Substitutions in a nanobody against a HigA antidote protein

The target was the bacterial addiction module antidote protein of the HigA family.

Target sequence: MATTHAVADAPPGEILLEEFMAPLGLSQNALGRALRVPPRRINEIVHGKRSITPDTALRLARYFGTSAQFWLNVQQNYDLAKSQRELDSVLADIVPHPDVAA

Starting nanobody (VHH), numbered sequentially along the chain: EVQLLESGGGLVQPGGSLRLSCAASGFTVNYSFLSWVRQAPGKGPEWVSGIIWNDGTTYYADSVQGRFTISRDNSKNTLYLQMNSLRAEDTAVYYCARSHLGLLRRAIERGDFVSRGQGTLVTVSS

Co-folded model of the target and the binder:
Amino acid sequence: MATTHAVADAPPGEILLEEFMAPLGLSQNALGRALRVPPRRINEIVHGKRSITPDTALRLARYFGTSAQFWLNVQQNYDLAKSQRELDSVLADIVPHPDVAA
Amino acid sequence: EVQLLESGGGLVQPGGSLRLSCAASGFTVNYSFLSWVRQAPGKGPEWVSGIIWNDGTTYYADSVQGRFTISRDNSKNTLYLQMNSLRAEDTAVYYCARSHLGLLRRAIERGDFVSRGQGTLVTVSS
């Protein structure tokens, strides 16, 4: 029986590779040419060494027919999940303002 | 394992309404293009509507534009299809289907999907 895990925080490079590039048969060089960016940018995003910036999000959205917000959400969800894990004990020490709901 | 489970089908009179549900599990729904596809008796599959889960962008076939509304509920991992002003030609088995986001044009134009559920029957009849 397989265990289902939450996958809301998948790395942006994994999404680009597995949901877009691989199914479409696009190499990193071909995508770099299509987006008019150096292939190094694509490589670094795929390998998790570079974040998707608004500039990249706009190019990806134009080329793949998504919104730019989709790519920014993918990046932000990943960053938030990672930061939540890294800050867990620090956040537990922060006392909520008394005027907000519990 | 990817699972898509449709429900909410039934018998309805012309002009009536029905809401279909699709419970999704076993994949990253946020990074998928989810669709409703229908197959009328003796006919091939017809793509009806789709949504990019992450940002809520929706797509509709011309045949249902203005009558059907696709939506999702993140808290329940559930896709919906609100069908209004139903006609006899809407009679079909309705399937929930998933495709890679990069292939959404193939899904819309060719009906290419990675997975689909078992379907739920909608019958529009007097």

All structures and effects on binding described here came from prediction, and none was measured in the laboratory.

Design 1 introduced V29L in the binder's CDR1 and ranked about level with the start. Neither valine nor leucine kept a steady contact with the target. Nearby, binder Y31 lost its packing against target A8 and A10 at no evident cost. The starting design remained the incumbent.

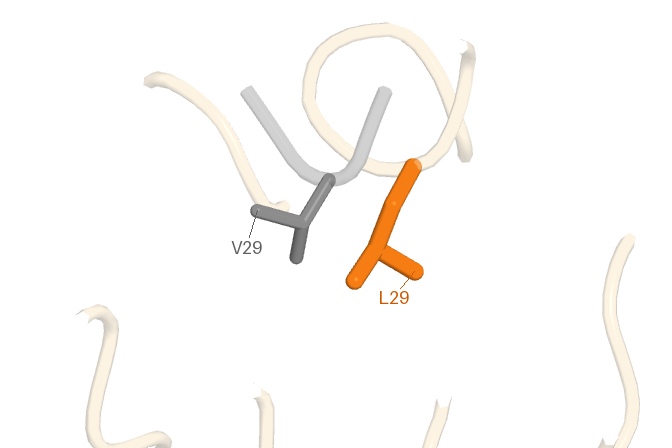
V29L, with the old side chain gray and the new one orange; target residues, blue in other close-ups, are too distant to be drawn. Here and below, any dashes link polar atoms that lie close in one sampled model; some don't hold up in repeat predictions, and the text doesn't count them.

Design 2, with R98K in CDR3, was predicted to be tolerated. The arginine had formed a salt bridge with target E19, whereas lysine kept the positive charge but found no lasting partner. The bridge therefore seemed dispensable in this background, though nothing was gained and R98 stayed.

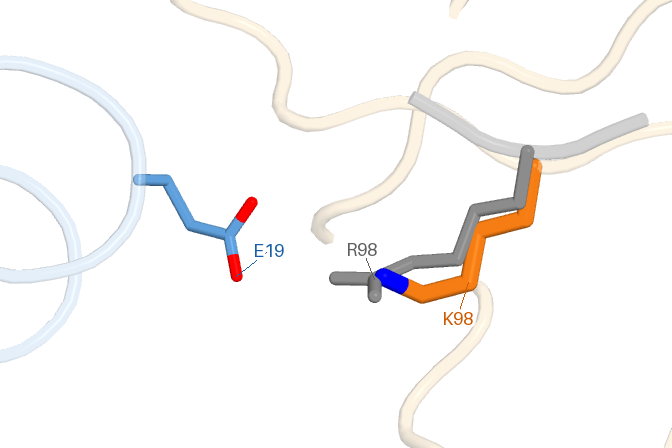
R98K beside target E19.

In design 3, the CDR1 substitution Y31W was computed to be neutral. Tyrosine had hydrogen-bonded to the backbone of target A8 and rested against A8, A10, I15 and V74. Tryptophan bonded to the target backbone at V7 instead and exchanged the A10 contact for F70. This largely nonpolar patch apparently accepted either aromatic ring, and the incumbent kept Y31.

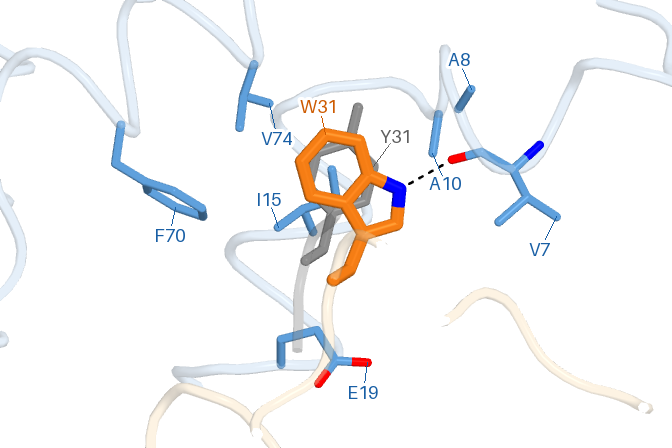
Y31W among target V7, A8, A10, I15, E19, F70 and V74.

Design 4 combined N30L, L103W and R106Q and ranked much like the incumbent. Binder L30 packed against target A8, which asparagine had only grazed, and binder F27 reached target V7. In CDR3, W103 held target P23 but gave up leucine's contact with L24, while position 106 stayed at the fringe. Gains and losses may have offset each other, and none of the substitutions was kept.

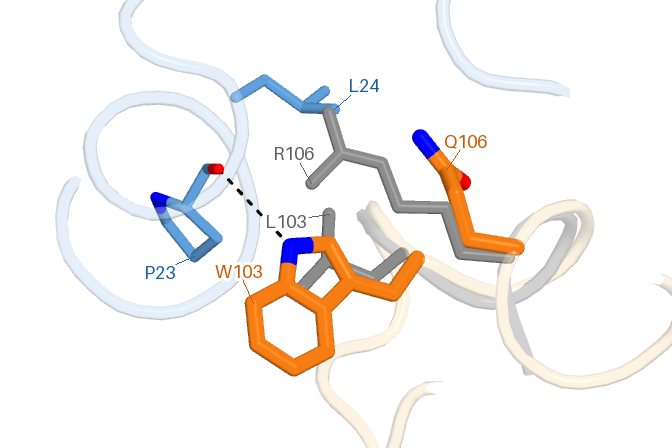
L103W and R106Q near target P23 and L24.

With G26A, Y31K and D55G, design 5 was a poorer predicted binder and was dropped. It could not be placed reliably on the target, so only the old contacts offered clues. Binder G26 had made no steady contact, but Y31 had covered a nonpolar patch and D55, in CDR2, had hydrogen-bonded to target S67. Losing either the ring or that bond could have contributed.

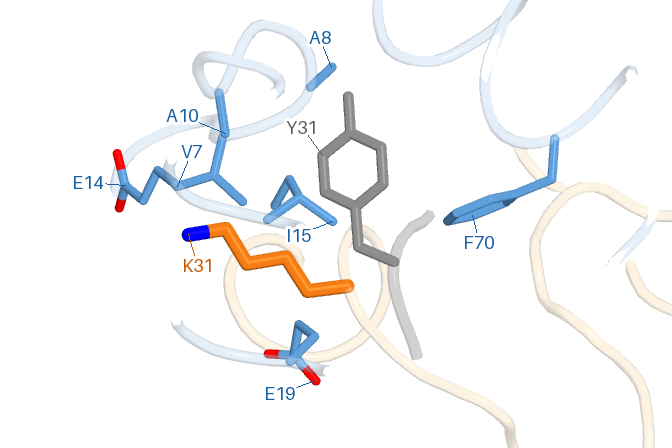
Y31K laid onto the incumbent's pose, with target V7, A8, A10, E14, I15, E19 and F70.

Design 6 carried L101P in CDR3 and ranked higher. Leucine had lain against target F20 and F70, and proline lay against E19 and F20. Elsewhere, binder N54 gained a backbone hydrogen bond to target N73, and binder Y31 lost touch with target A10. Proline restricts the backbone while offering a compact nonpolar ring, so it may have held the loop in a suitable shape. This design became the incumbent.

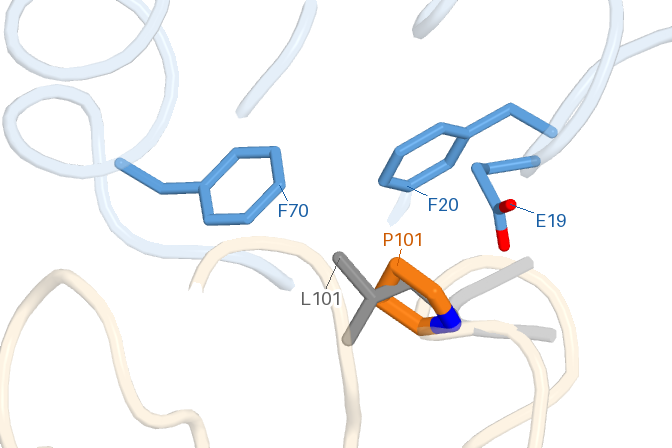
L101P with target E19, F20 and F70.

Design 7 added N54L, H100P and L104F, a combination computed to be strongly unfavorable. No dependable binding geometry emerged. In the incumbent, binder N54 had engaged target F70 and N73, binder H100 had hydrogen-bonded to target E19, and binder L104 had lacked a steady contact. Two polar interface side chains were removed together, so the cause could not be assigned, and the set was discarded.

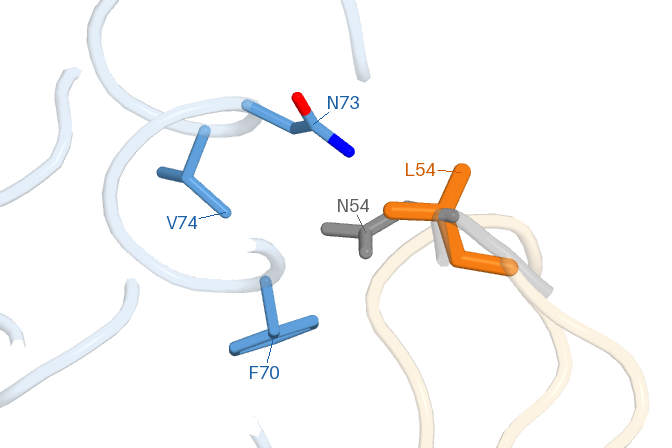
N54L with target F70, N73 and V74.

P101R, alone in design 8, was predicted to be severely damaging. The proline had fitted against target E19 and F20, and with arginine the complex became uncertain. Although target E19 offered an opposite charge, a long, flexible, charged side chain probably suited neither the aromatic surface nor the shape of the loop. P101 was retained.

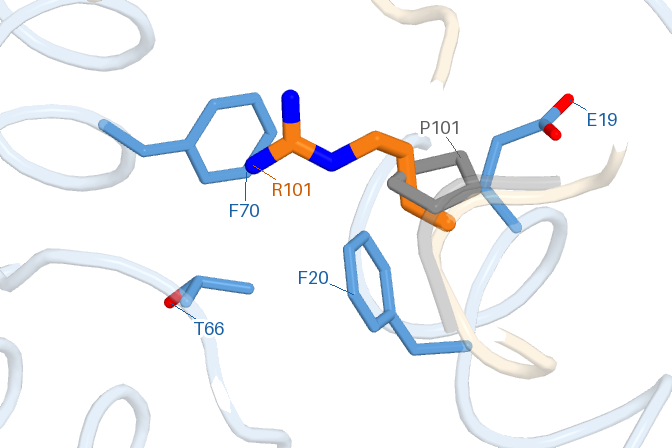
P101R with target E19, F20, T66 and F70.

Design 9 brought together H100P, L104F and V114D, all in CDR3, and was a far better predicted binder. P100 gave up histidine's hydrogen bond to target E19 but still packed against E19 and P23. Binder F104 made a new contact with target G65, where the absence of a side chain can let a ring approach the backbone. Position 114 had no steady contact before or after. Consecutive prolines may have stiffened the loop, but no substitution was isolated. Design 7 had shared H100P and L104F, so the contrast lay in keeping N54, adding D114, or both. Design 9 became the incumbent.

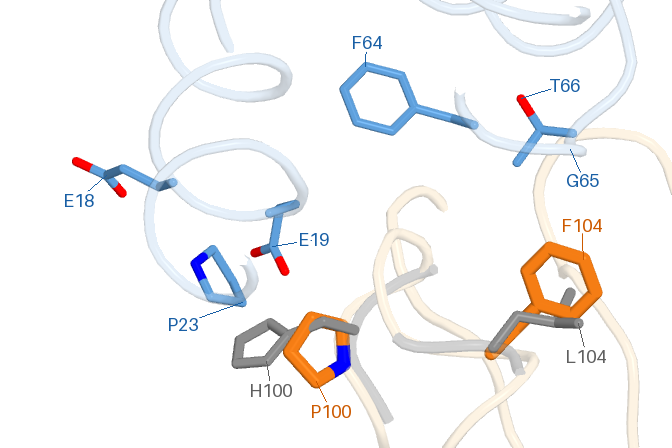
H100P and L104F with target E18, E19, P23, F64, G65 and T66.

Design 10, with P100V, ranked far lower. Where proline had sat against target E19 and P23, valine gave no trustworthy placement. The two residues are nonpolar and similar in size, which suggested that proline's backbone constraint or ring shape mattered in this loop. P100 stayed.

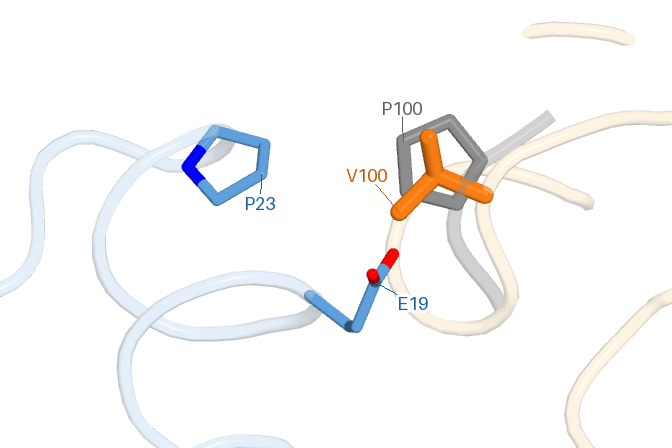
P100V beside target E19 and P23.

Y31L, P100K and F104T made design 11 a much poorer predicted binder, and it was set aside. Its position on the target was unresolved. The substitutions removed the rings that had met target I15 and V74, E19 and P23, and G65, respectively. Given design 10, losing binder P100 might have been enough.

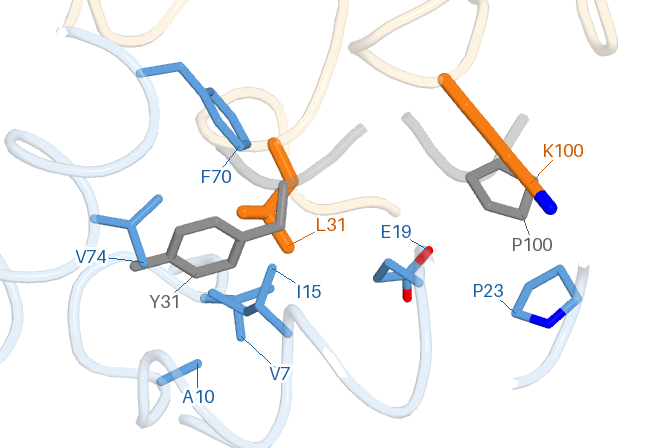
Y31L and P100K with target V7, A10, I15, E19, P23, F70 and V74.

In design 12, N54M, D55L and F104T were computed to be highly unfavorable and were not kept. Binder N54 and D55 had hydrogen-bonded to target N73 and S67, respectively, and both had leaned on target F70. Methionine and leucine side chains cannot reproduce those bonds, which may explain why no reliable complex was modelled, although the binder's F104 ring was also lost.

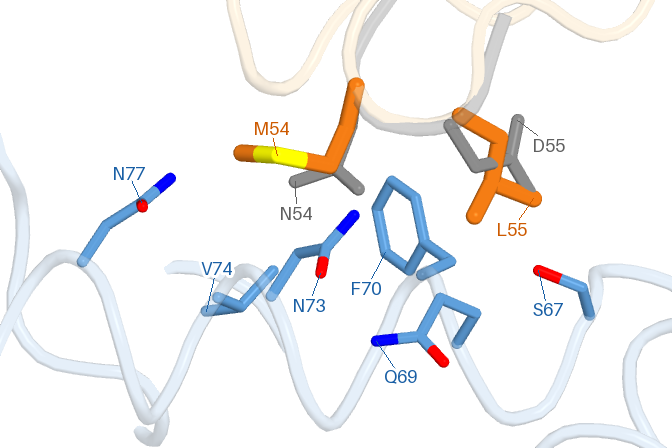
N54M and D55L laid onto the incumbent's pose, with target S67, Q69, F70, N73, V74 and N77.

Design 13 changed CDR3 with G102K, F104Y and R106G and ranked far below the incumbent, which stood. The new contacts could not be read with confidence. Binder G102 had made a backbone-to-backbone hydrogen bond with target E19, F104 had covered target G65, and R106 had only brushed target P23 and L24. A side chain at 102 may have disturbed the close backbone approach, but its effect was not separated from the others.

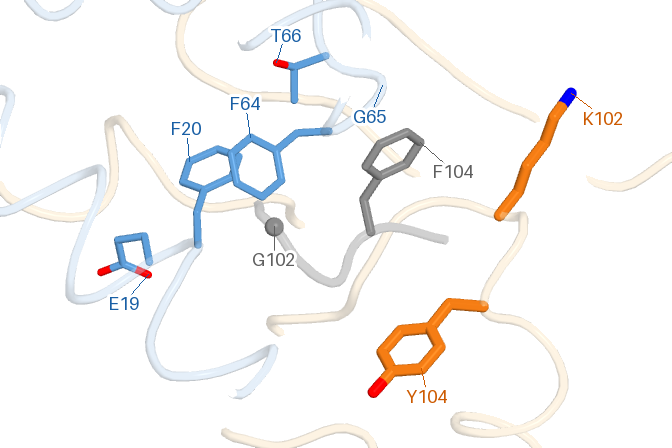
F104Y and G102K laid onto the incumbent's pose, with target E19, F20, F64, G65 and T66.

N30H, D55G and G102Y, in design 14, were predicted to be very damaging and were dropped. The binder took up no well-defined position. Its N30 had been peripheral, so the likelier causes were the loss of the D55 bond to target S67 and a bulky ring replacing the glycine next to target E19.

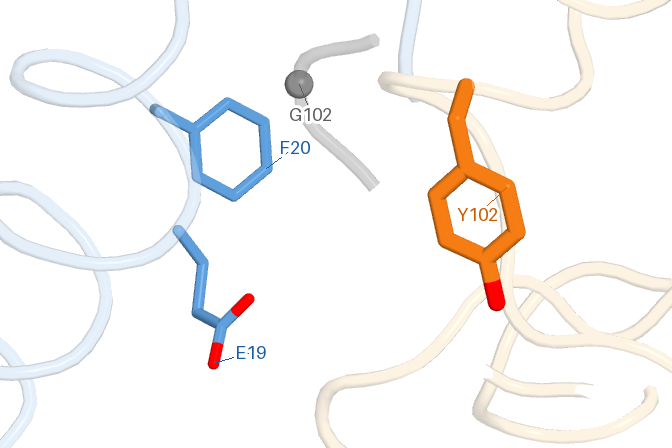
G102Y laid onto the incumbent's pose, with target E19 and F20.

Design 15 contained only D55M and was a far poorer predicted binder. Aspartate had hydrogen-bonded to target S67 while touching F70, and methionine left the binding geometry in doubt. This single change suggested that nonpolar bulk could not stand in for a short hydrogen-bond acceptor here. D55 was retained.

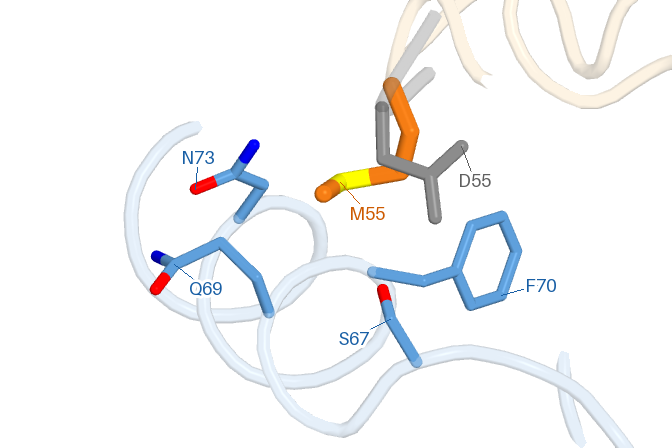
D55M with target S67, Q69, F70 and N73.

Design 16, with Y31V, N54D and R98E, ranked much lower and was discarded. It yielded no dependable complex. Valine offered less surface to target I15 and V74, aspartate lacked asparagine's amide donor beside target N73, and glutamate put a like charge where arginine had paired with target E19. Any of these could have contributed.

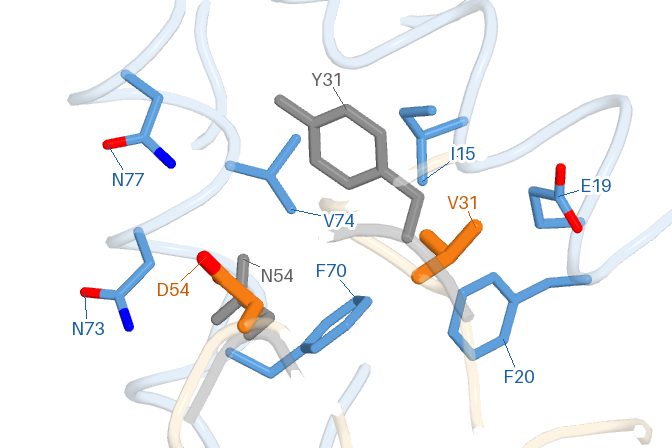
Y31V and N54D laid onto the incumbent's pose, with target I15, E19, F20, F70, N73, V74 and N77.

In design 17, N54L, F104R and D114V were computed to be strongly unfavorable. Binder L54 still touched target N73 but lost the hydrogen bonds to it and the packing against F70. Binder R104 did not hold target G65, and V114, like the aspartate, had no steady partner. Binder P101 also lost target E19, while Y31 regained target A10. Weakened contacts in both CDR2 and CDR3 plausibly explained the fall, and the incumbent stood.

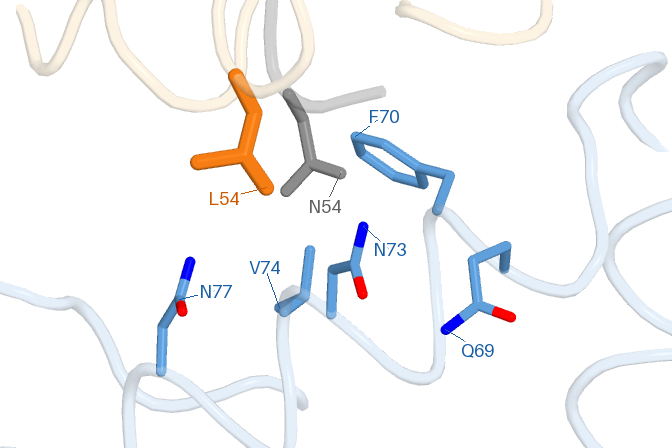
N54L with target Q69, F70, N73, V74 and N77.

The best design overall was design 9, carrying H100P, L101P, L104F and V114D. It ranked far higher than the start, and its interface was predicted with moderate confidence.

Final sequence: EVQLLESGGGLVQPGGSLRLSCAASGFTVNYSFLSWVRQAPGKGPEWVSGIIWNDGTTYYADSVQGRFTISRDNSKNTLYLQMNSLRAEDTAVYYCARSPPGLFRRAIERGDFDSRGQGTLVTVSS

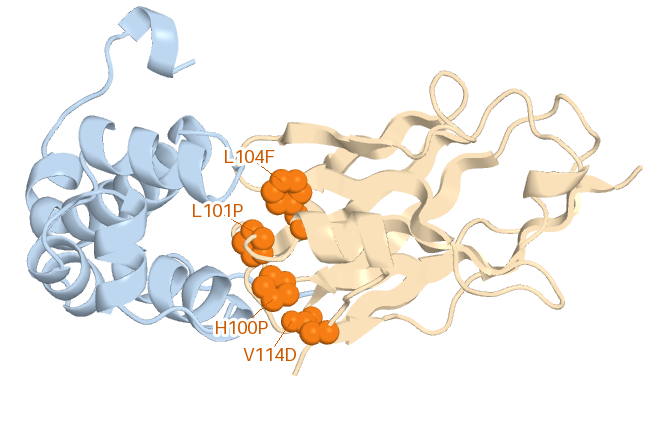
The final complex, with the target pale blue, the binder pale orange and the side chains that differ from the start as orange spheres.

For this target, the predictions favored a CDR3 with prolines at 100 and 101, together covering target E19, F20, P23 and F70. They were followed by G102, bonded to the target's E19 backbone, L103 against target P23 and L24, and F104 over target G65. The separate worth of binder G102, F104 and the non-contacting D114 was not established. In CDR2, the favored residues were the short, polar N54 and D55, which hydrogen-bonded to target N73 and S67 and joined binder I52 around target F70. In the starting background, either tyrosine or tryptophan at binder position 31 served against target I15 and V74, and either arginine or lysine was accepted at 98.

The predictions argued most directly against valine at binder position 100, arginine at 101 and methionine at 55. On the weaker evidence of combined substitutions, they also discouraged nonpolar residues at 54, large side chains at 102, loss of the aromatic ring at 31 or 104, and a negative charge at 98.